# Variants of an antibody Fv against a bacterial CDGSH-type protein

The target was a bacterial iron-binding protein containing a CDGSH-type zinc finger domain, and the sequence used may represent a single domain of it.

Target sequence: MENRIKISDNGPLEVSGEFQLVDSEGNEYTKKAKVYLCRCGLSNKKPFCDGSHKRGGFESSPRASG

The binder was an antibody Fv, made of heavy-chain and light-chain variable domains.

Starting design: VH: QVQLVQSGAEVKKPGASVKVSCKAFGYTFTTDEIHWVRQAPGQGLEWVGWIYPYNGRTNYAQKFQGRVTMTRDTSISTAYMELSRLRSDDTAVYYCARYNLDTTAFDIWGQGTMVTVSS VL: DIQMTQSPSSVSASVGDRVTIACRASESLYDFVNWYQQRPGKAPQLLIYAADDLQSGVPSRFSGSGSGTDFTLTINSLQPEDFATYYCQQYLSLPFTFGGGTKLEIK

Predicted starting complex, target first:
Amino acid sequence: MENRIKISDNGPLEVSGEFQLVDSEGNEYTKKAKVYLCRCGLSNKKPFCDGSHKRGGFESSPRASG
Amino acid sequence: QVQLVQSGAEVKKPGASVKVSCKAFGYTFTTDEIHWVRQAPGQGLEWVGWIYPYNGRTNYAQKFQGRVTMTRDTSISTAYMELSRLRSDDTAVYYCARYNLDTTAFDIWGQGTMVTVSS
Amino acid sequence: DIQMTQSPSSVSASVGDRVTIACRASESLYDFVNWYQQRPGKAPQLLIYAADDLQSGVPSRFSGSGSGTDFTLTINSLQPEDFATYYCQQYLSLPFTFGGGTKLEIK
């Protein structure tokens, strides 16, 4: 599996590959091959996406070139 | 143990209302949403709406908006669903289910309440 | 609303067989899919959450996979108690929606 972070338009960070996800004290979260991290700030299970970006009308479509 | 226990079967005429109860046991009632899902005879599952017992907030599927009211009484750990202006196509088993906010799934279901609407 | 198309609608299989049930979403769900088992006359029971996480107490012969729009439930070494109807369910957006169900009949 390729190590990749994809920024979904109006949605979460899609994280694929061999990453450690740790809290501020260094404790590891349970890993999956893919995880979806909140970008909207509205999730009830942060840092993970729970779909709240759709309910809250989150709009963000960044592009690497500008 | 953790369980949801629902009120018994109801037979109603068209135009009437029904109120189904859902009592929670074995967990802190206010920590997770209670969702209602119905199943017409021989059919699949249809989401009706949810209530968050902590603050009483609700959300209803559009097709039930204006006919359904979800409430709760935290002192007896009980959620309620009331459906008004009943029609024959409201005949179904009505389930309450706990939506576990950590797993984001219906991990505990009530036994179901059959509501029959017939003339 | 997000539509969940489940196939097949029914399947007949023998004890010990491997069965795969498919669920396709009308838009990308990431991994926001749950699977439920409903035995005749009973309430649904959670099998799999978040596409591939096994619920506590569920036998390891059940597994889930998929992301995006295509998801599968697999039952390895089918047992007589697995006679039931299986539903996928999306929780990305309200209203939550279910697949039409797959009835599994044991020969």

The site on the target comprised strand residues Ser8, Gly11, Pro12, Lys34 and Tyr36, loop residues Asp9, Lys32, Asn44, Lys45, Cys49, Asp50 and Gly51, and helical residues His53, Lys54 and Arg55. Residues were numbered sequentially along each chain, without an antibody numbering scheme. All structures and effects on binding were computed, and none was measured.

## Light-chain D53N+Y91R

Light-chain D53N+Y91R lowered the predicted affinity relative to the starting design. The pair removed a negative charge from CDR-L2 and replaced an aromatic ring in CDR-L3 with a positive side chain. A more positive surface may have suited this lysine-rich site poorly, but neither design could be placed reliably on the target, and neither mutation could be blamed alone.

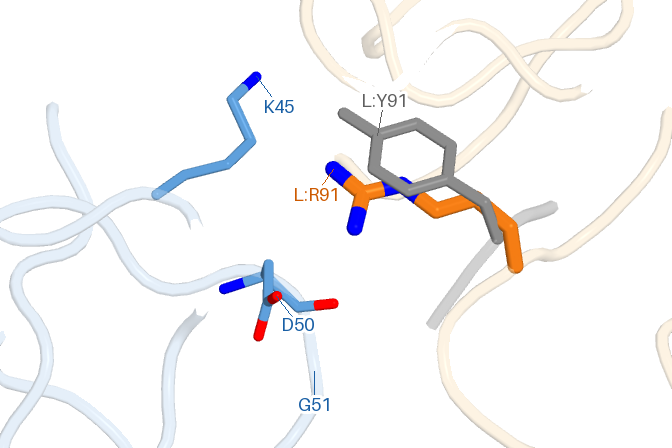
Light-chain Y91R, with the old side chain in gray, the new one in orange, and target Lys45, Asp50 and Gly51 in blue. Here and below, any dashes link polar atoms that lie close in one sampled model; the text follows the consensus of the predictions, so the two can differ.

## Heavy-chain D32H

Heavy-chain D32H, in CDR-H1, had a roughly neutral influence on predicted binding. It exchanged a carboxylate for a largely uncharged imidazole ring. The binding geometry was uncertain with either residue, so contacts offered no explanation, and the starting design was retained.

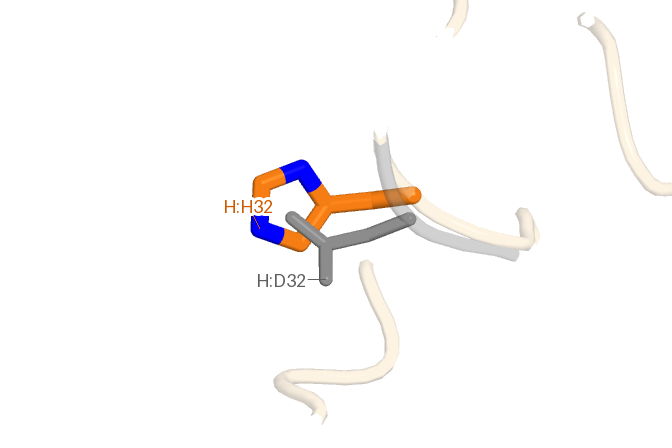
Heavy-chain D32H, with the old binder superimposed on the new pose and no target residue near enough to be drawn.

## Light-chain D31L

With light-chain D31L, binding was predicted to be compromised. A charged CDR-L1 residue became a hydrophobic one of similar size, perhaps at some cost in attraction to the target's lysines. No dependable model of either complex was available to support this inference, and the mutation was dropped.

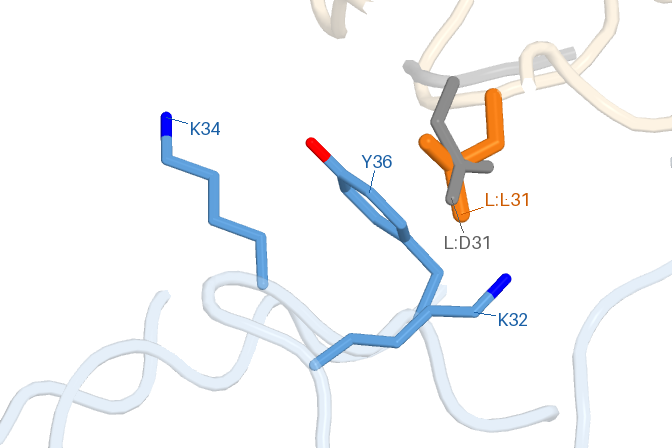
Light-chain D31L beside target Lys32, Lys34 and Tyr36.

## Light-chain D52Y+Y91H

The light-chain D52Y+Y91H candidate was predicted to associate with the target less readily than the starting design. A bulky ring replaced an acidic group in CDR-L2, while a smaller ring replaced tyrosine in CDR-L3. Loss of negative charge again accompanied a poorer result, although contacts could not be assigned and the two effects could not be separated. Neither mutation was kept.

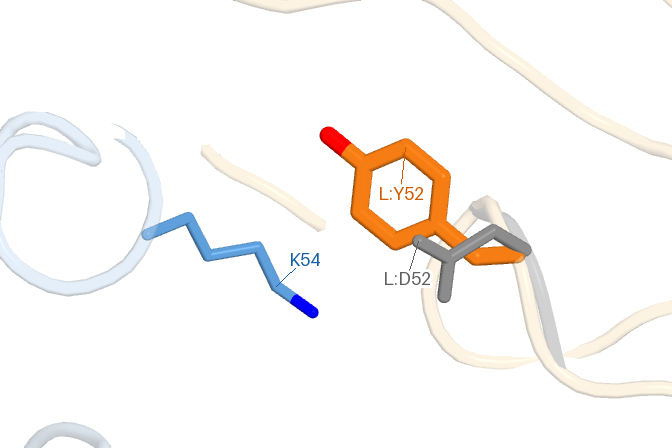
Light-chain D52Y with target Lys54, the old binder overlaid on the new pose.

## Light-chain D31I+F32D

After light-chain D31I+F32D, the interface was computed to be less stable. The pair effectively moved an aspartate one position along CDR-L1 and traded phenylalanine for isoleucine, so net charge could not account for the decline. With the Fv's placement still unresolved, the cause remained open, and the starting design stayed the best design so far.

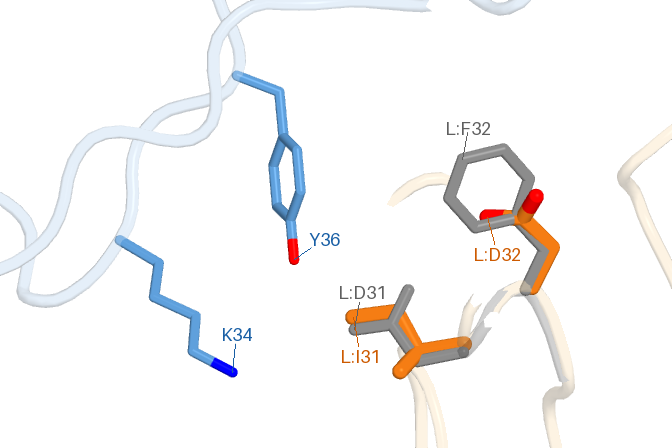
Light-chain D31I+F32D with target Lys34 and Tyr36, the old binder overlaid on the new pose.

## Light-chain S93D

Light-chain S93D raised the predicted affinity. Whereas the starting design had no well-defined position on the target, this candidate did, with Asp93 of CDR-L3 resting against target Lys54. A carboxylate near that helical lysine plausibly improved electrostatic complementarity, although the model showed packing and no salt bridge between them. This candidate became the best design so far.

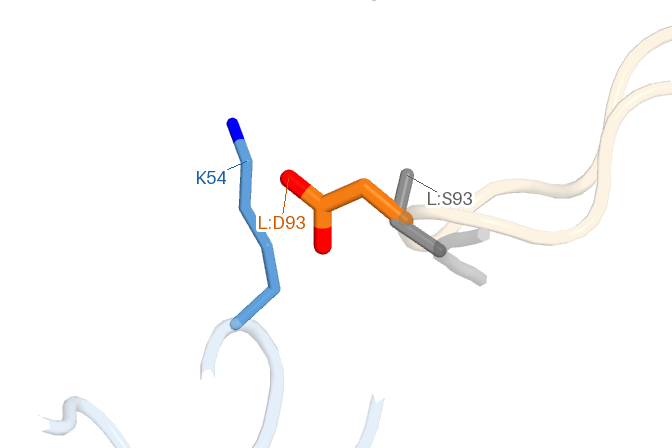
Light-chain S93D next to target Lys54.

## Heavy-chain T104S

Heavy-chain T104S neither favored nor disfavored predicted binding appreciably. In CDR-H3, Thr104 had lain against target Lys45, whereas Ser104 formed a hydrogen bond with it. Serine keeps the hydroxyl of threonine but lacks its methyl group, so the polar contact may simply have offset reduced packing. The mutation was not adopted from this candidate.

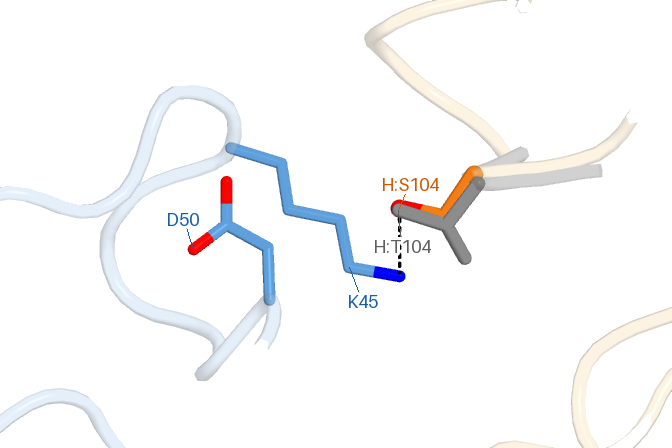
Heavy-chain T104S with target Lys45 and Asp50.

## Heavy-chain L101K + light-chain D93S

Combining heavy-chain L101K with light-chain D93S left predicted binding essentially untouched. Heavy-chain residue 101, in CDR-H3, only grazed target Asn44 and Lys45 as either leucine or lysine, and light-chain Ser93 met target Lys54 as the aspartate had.

Reversing S93D might have been expected to cost affinity, and the contacts did not explain why it did not. Either the new lysine compensated or the aspartate was dispensable in this setting. The best design so far kept heavy-chain Leu101 and light-chain Asp93.

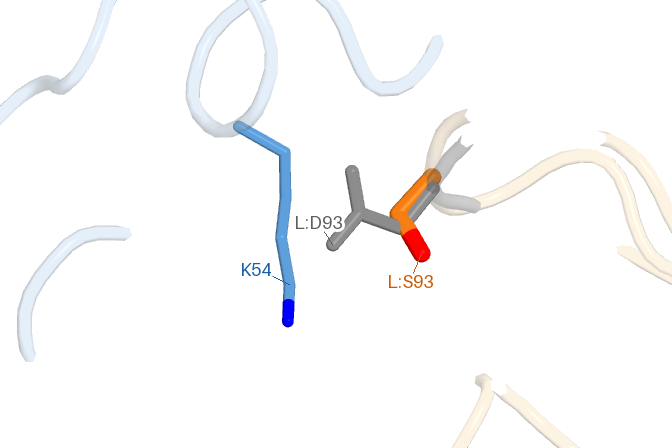
Light-chain D93S next to target Lys54.

## Light-chain F32Y+L92D

The light-chain F32Y+L92D candidate was predicted to associate far less readily than the best design so far. Light-chain Phe32 had covered the target loop at Cys49, Asp50 and Gly51, and light-chain Leu92 had leaned on target Lys54. After the mutations, the complex could no longer be modelled with confidence.

The added hydroxyl may have crowded the loop, or aspartate may have removed useful nonpolar contact with the lysine's hydrocarbon stem. The pair was rejected, and it showed that extra negative charge did not guarantee a better prediction.

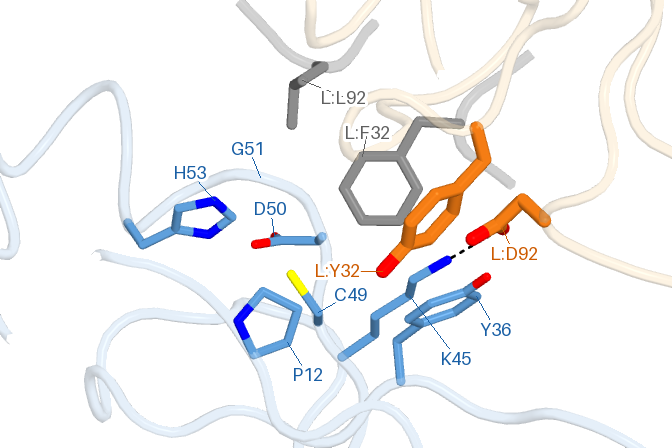
Light-chain F32Y+L92D among target Pro12, Tyr36, Lys45, Cys49, Asp50, Gly51 and His53.

## Light-chain Y91N

The modelled interface after light-chain Y91N was about as stable as before. Tyr91 had made a backbone hydrogen bond to target Arg55, whereas Asn91 made only glancing contact with target Asp50 and Arg55. This tolerance suggested that the aromatic ring contributed little in this background. Tyrosine was nevertheless retained, since the smaller amide offered no advantage.

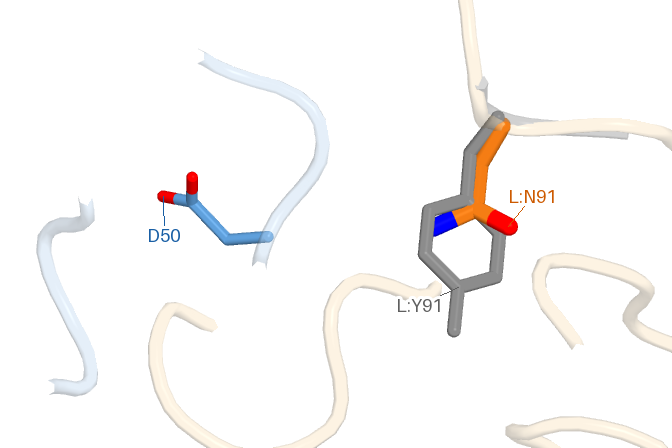
Light-chain Y91N near target Asp50.

## Light-chain Y30L

Light-chain Y30L kept the predicted affinity about unchanged. Tyr30 of CDR-L1 had spanned target Ser8, Pro12 and Tyr36, and leucine preserved the contacts with Pro12 and Tyr36. Those rings offer a largely nonpolar surface, which a sizeable aliphatic side chain apparently covered adequately. The mutation was not carried forward.

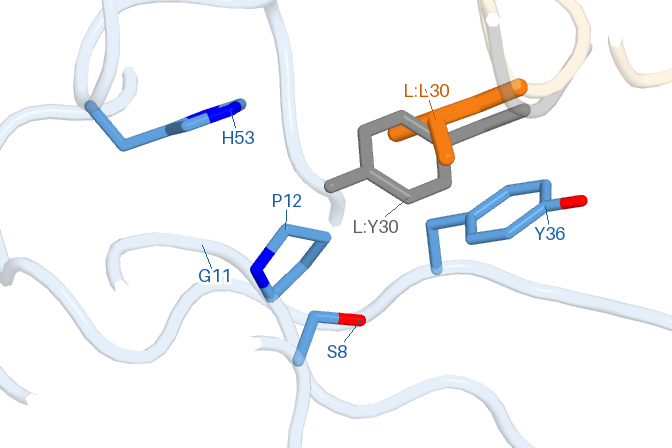
Light-chain Y30L with target Ser8, Gly11, Pro12, Tyr36 and His53.

## Light-chain F32L

Light-chain F32L strongly favored predicted binding. Leu32 stayed against target Cys49 and Asp50 but gave up the contact that phenylalanine had made with Gly51. Elsewhere, light-chain Tyr30 reached target His53 and light-chain framework residue Ser67 met target Tyr36, while the salt bridge between light-chain Asp31 and target Lys32 was lost.

The smaller hydrophobic side chain may have let the light chain settle more closely around the loop, improving the fit of its neighbours. This candidate, carrying light-chain F32L+S93D, became the best design so far.

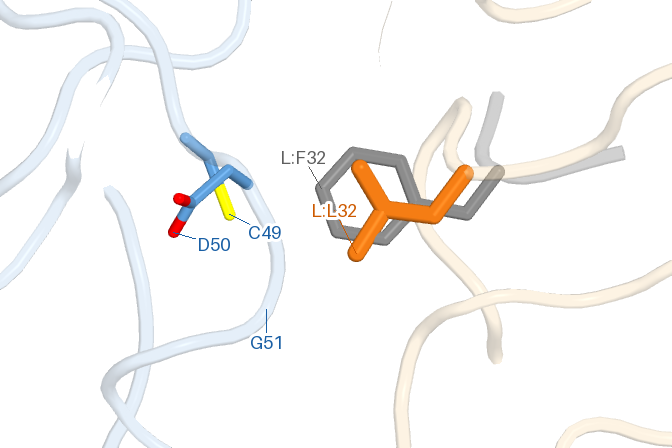
Light-chain F32L beside target Cys49, Asp50 and Gly51.

## Light-chain Y30V

With light-chain Y30V, binding was predicted to be severely compromised. Valine still touched target Pro12 and Tyr36 but, unlike tyrosine, fell short of Ser8 and His53. Contacts also disappeared between heavy-chain Leu101 and target Asn44, and between light-chain Ser67 and target Tyr36.

Because leucine had been tolerated here, the short, beta-branched shape of valine may have been responsible. However, leucine was tested before F32L, and the tyrosine may have mattered more once it reached target His53. Tyrosine was kept.

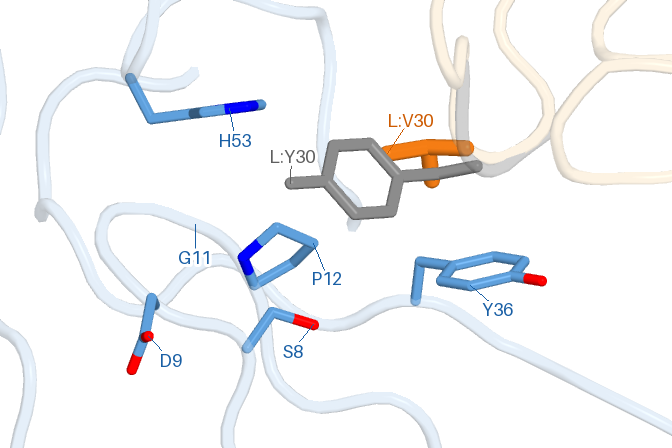
Light-chain Y30V with target Ser8, Asp9, Gly11, Pro12, Tyr36 and His53.

## Heavy-chain D102S+T104S

The heavy-chain D102S+T104S candidate was predicted to associate more readily than the best design so far. In CDR-H3, Asp102 had brushed target Lys45, and Ser102 lightly touched both Asn44 and Lys45, while residue 104 remained against Lys45. The clearer changes lay in the light chain, where Tyr91 gained a hydrogen bond to target Lys45 and Phe96 came to rest on target Arg55.

Smaller side chains in CDR-H3 may have allowed CDR-L3 to engage more fully. T104S alone had been neutral, but in a different background, so neither mutation could take sole credit. Both were carried forward.

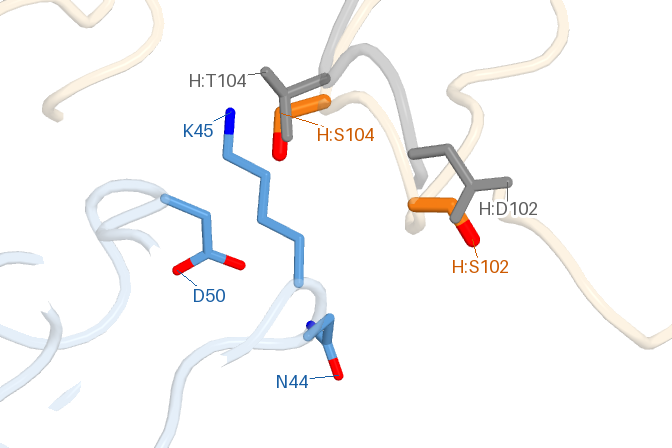
Heavy-chain D102S+T104S with target Asn44, Lys45 and Asp50.

## Heavy-chain S102W + light-chain L92Y

After heavy-chain S102W and light-chain L92Y, the interface was computed to be far less stable. Heavy-chain Trp102 pressed against target Lys45, which serine had only skimmed. Light-chain Tyr92 kept the leucine's contact with target Lys54 and its backbone hydrogen bond to Arg55, and also reached His53. However, light-chain Glu27 lost its salt bridge with target Lys54.

Added bulk may thus have disturbed a charge pair worth more than the new packing, although the mutations were not tested separately. Both were discarded.

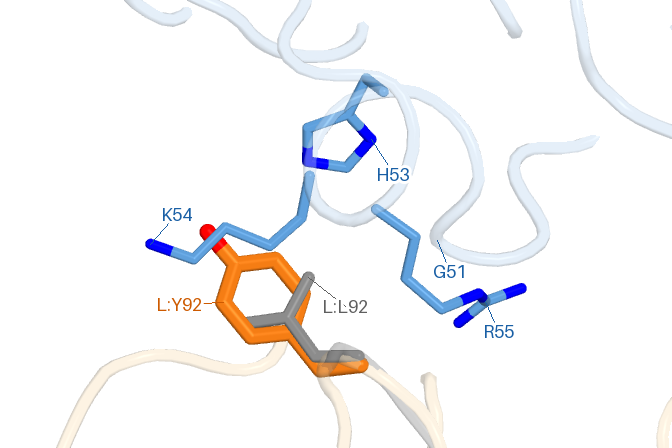
Light-chain L92Y with target Gly51, His53, Lys54 and Arg55.

## Light-chain F32L+S93D with heavy-chain D102S+T104S

The best design overall carried light-chain F32L+S93D and heavy-chain D102S+T104S. Its predicted binding was far better than that of the starting design, and its interface was modelled with confidence.

Final design: VH: QVQLVQSGAEVKKPGASVKVSCKAFGYTFTTDEIHWVRQAPGQGLEWVGWIYPYNGRTNYAQKFQGRVTMTRDTSISTAYMELSRLRSDDTAVYYCARYNLSTSAFDIWGQGTMVTVSS VL: DIQMTQSPSSVSASVGDRVTIACRASESLYDLVNWYQQRPGKAPQLLIYAADDLQSGVPSRFSGSGSGTDFTLTINSLQPEDFATYYCQQYLDLPFTFGGGTKLEIK

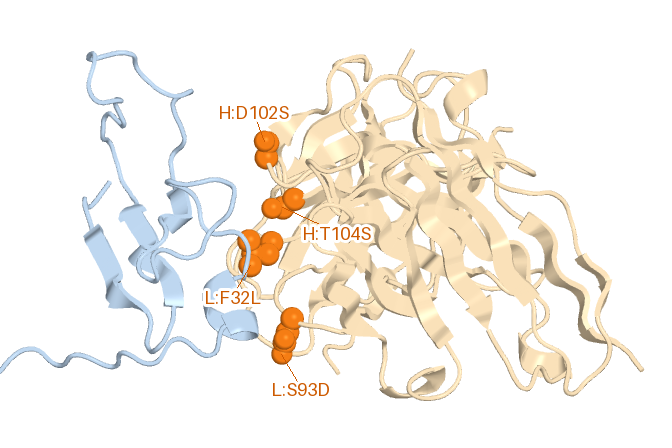
The whole final complex, with the target in pale blue, the binder in pale orange, and side chains that differ from the starting design as orange spheres.

The predictions favored an interface carried mainly by the light chain, with acidic residues facing the target's lysines. Light-chain Asp52 and Asp53 formed salt bridges with target Lys32, while light-chain Glu27 paired with target Lys54, with light-chain Asp93 alongside. Light-chain Ser67 added a hydrogen bond to target Lys34 and, like light-chain Asp31, lay against target Tyr36.

For packing, the predictions favored a long side chain at light-chain position 30, where tyrosine covered target Ser8, Pro12, Tyr36 and His53, and leucine rather than an aromatic ring at light-chain position 32, against target Cys49 and Asp50. In CDR-L3, Tyr91, Leu92, Leu94 and Phe96 gathered around target Arg55, the first two through backbone hydrogen bonds. The heavy chain did best with small polar residues at positions 102 and 104 near target Lys45, while its Leu101 rested on target Asn44.

The predictions argued against valine at light-chain position 30 and against replacing light-chain Asp31 with a hydrophobic residue. On the less direct evidence of paired mutations, they also disfavored removing the CDR-L2 aspartates, placing aspartate or tyrosine at light-chain position 32 or 92, and adding bulk at heavy-chain position 102.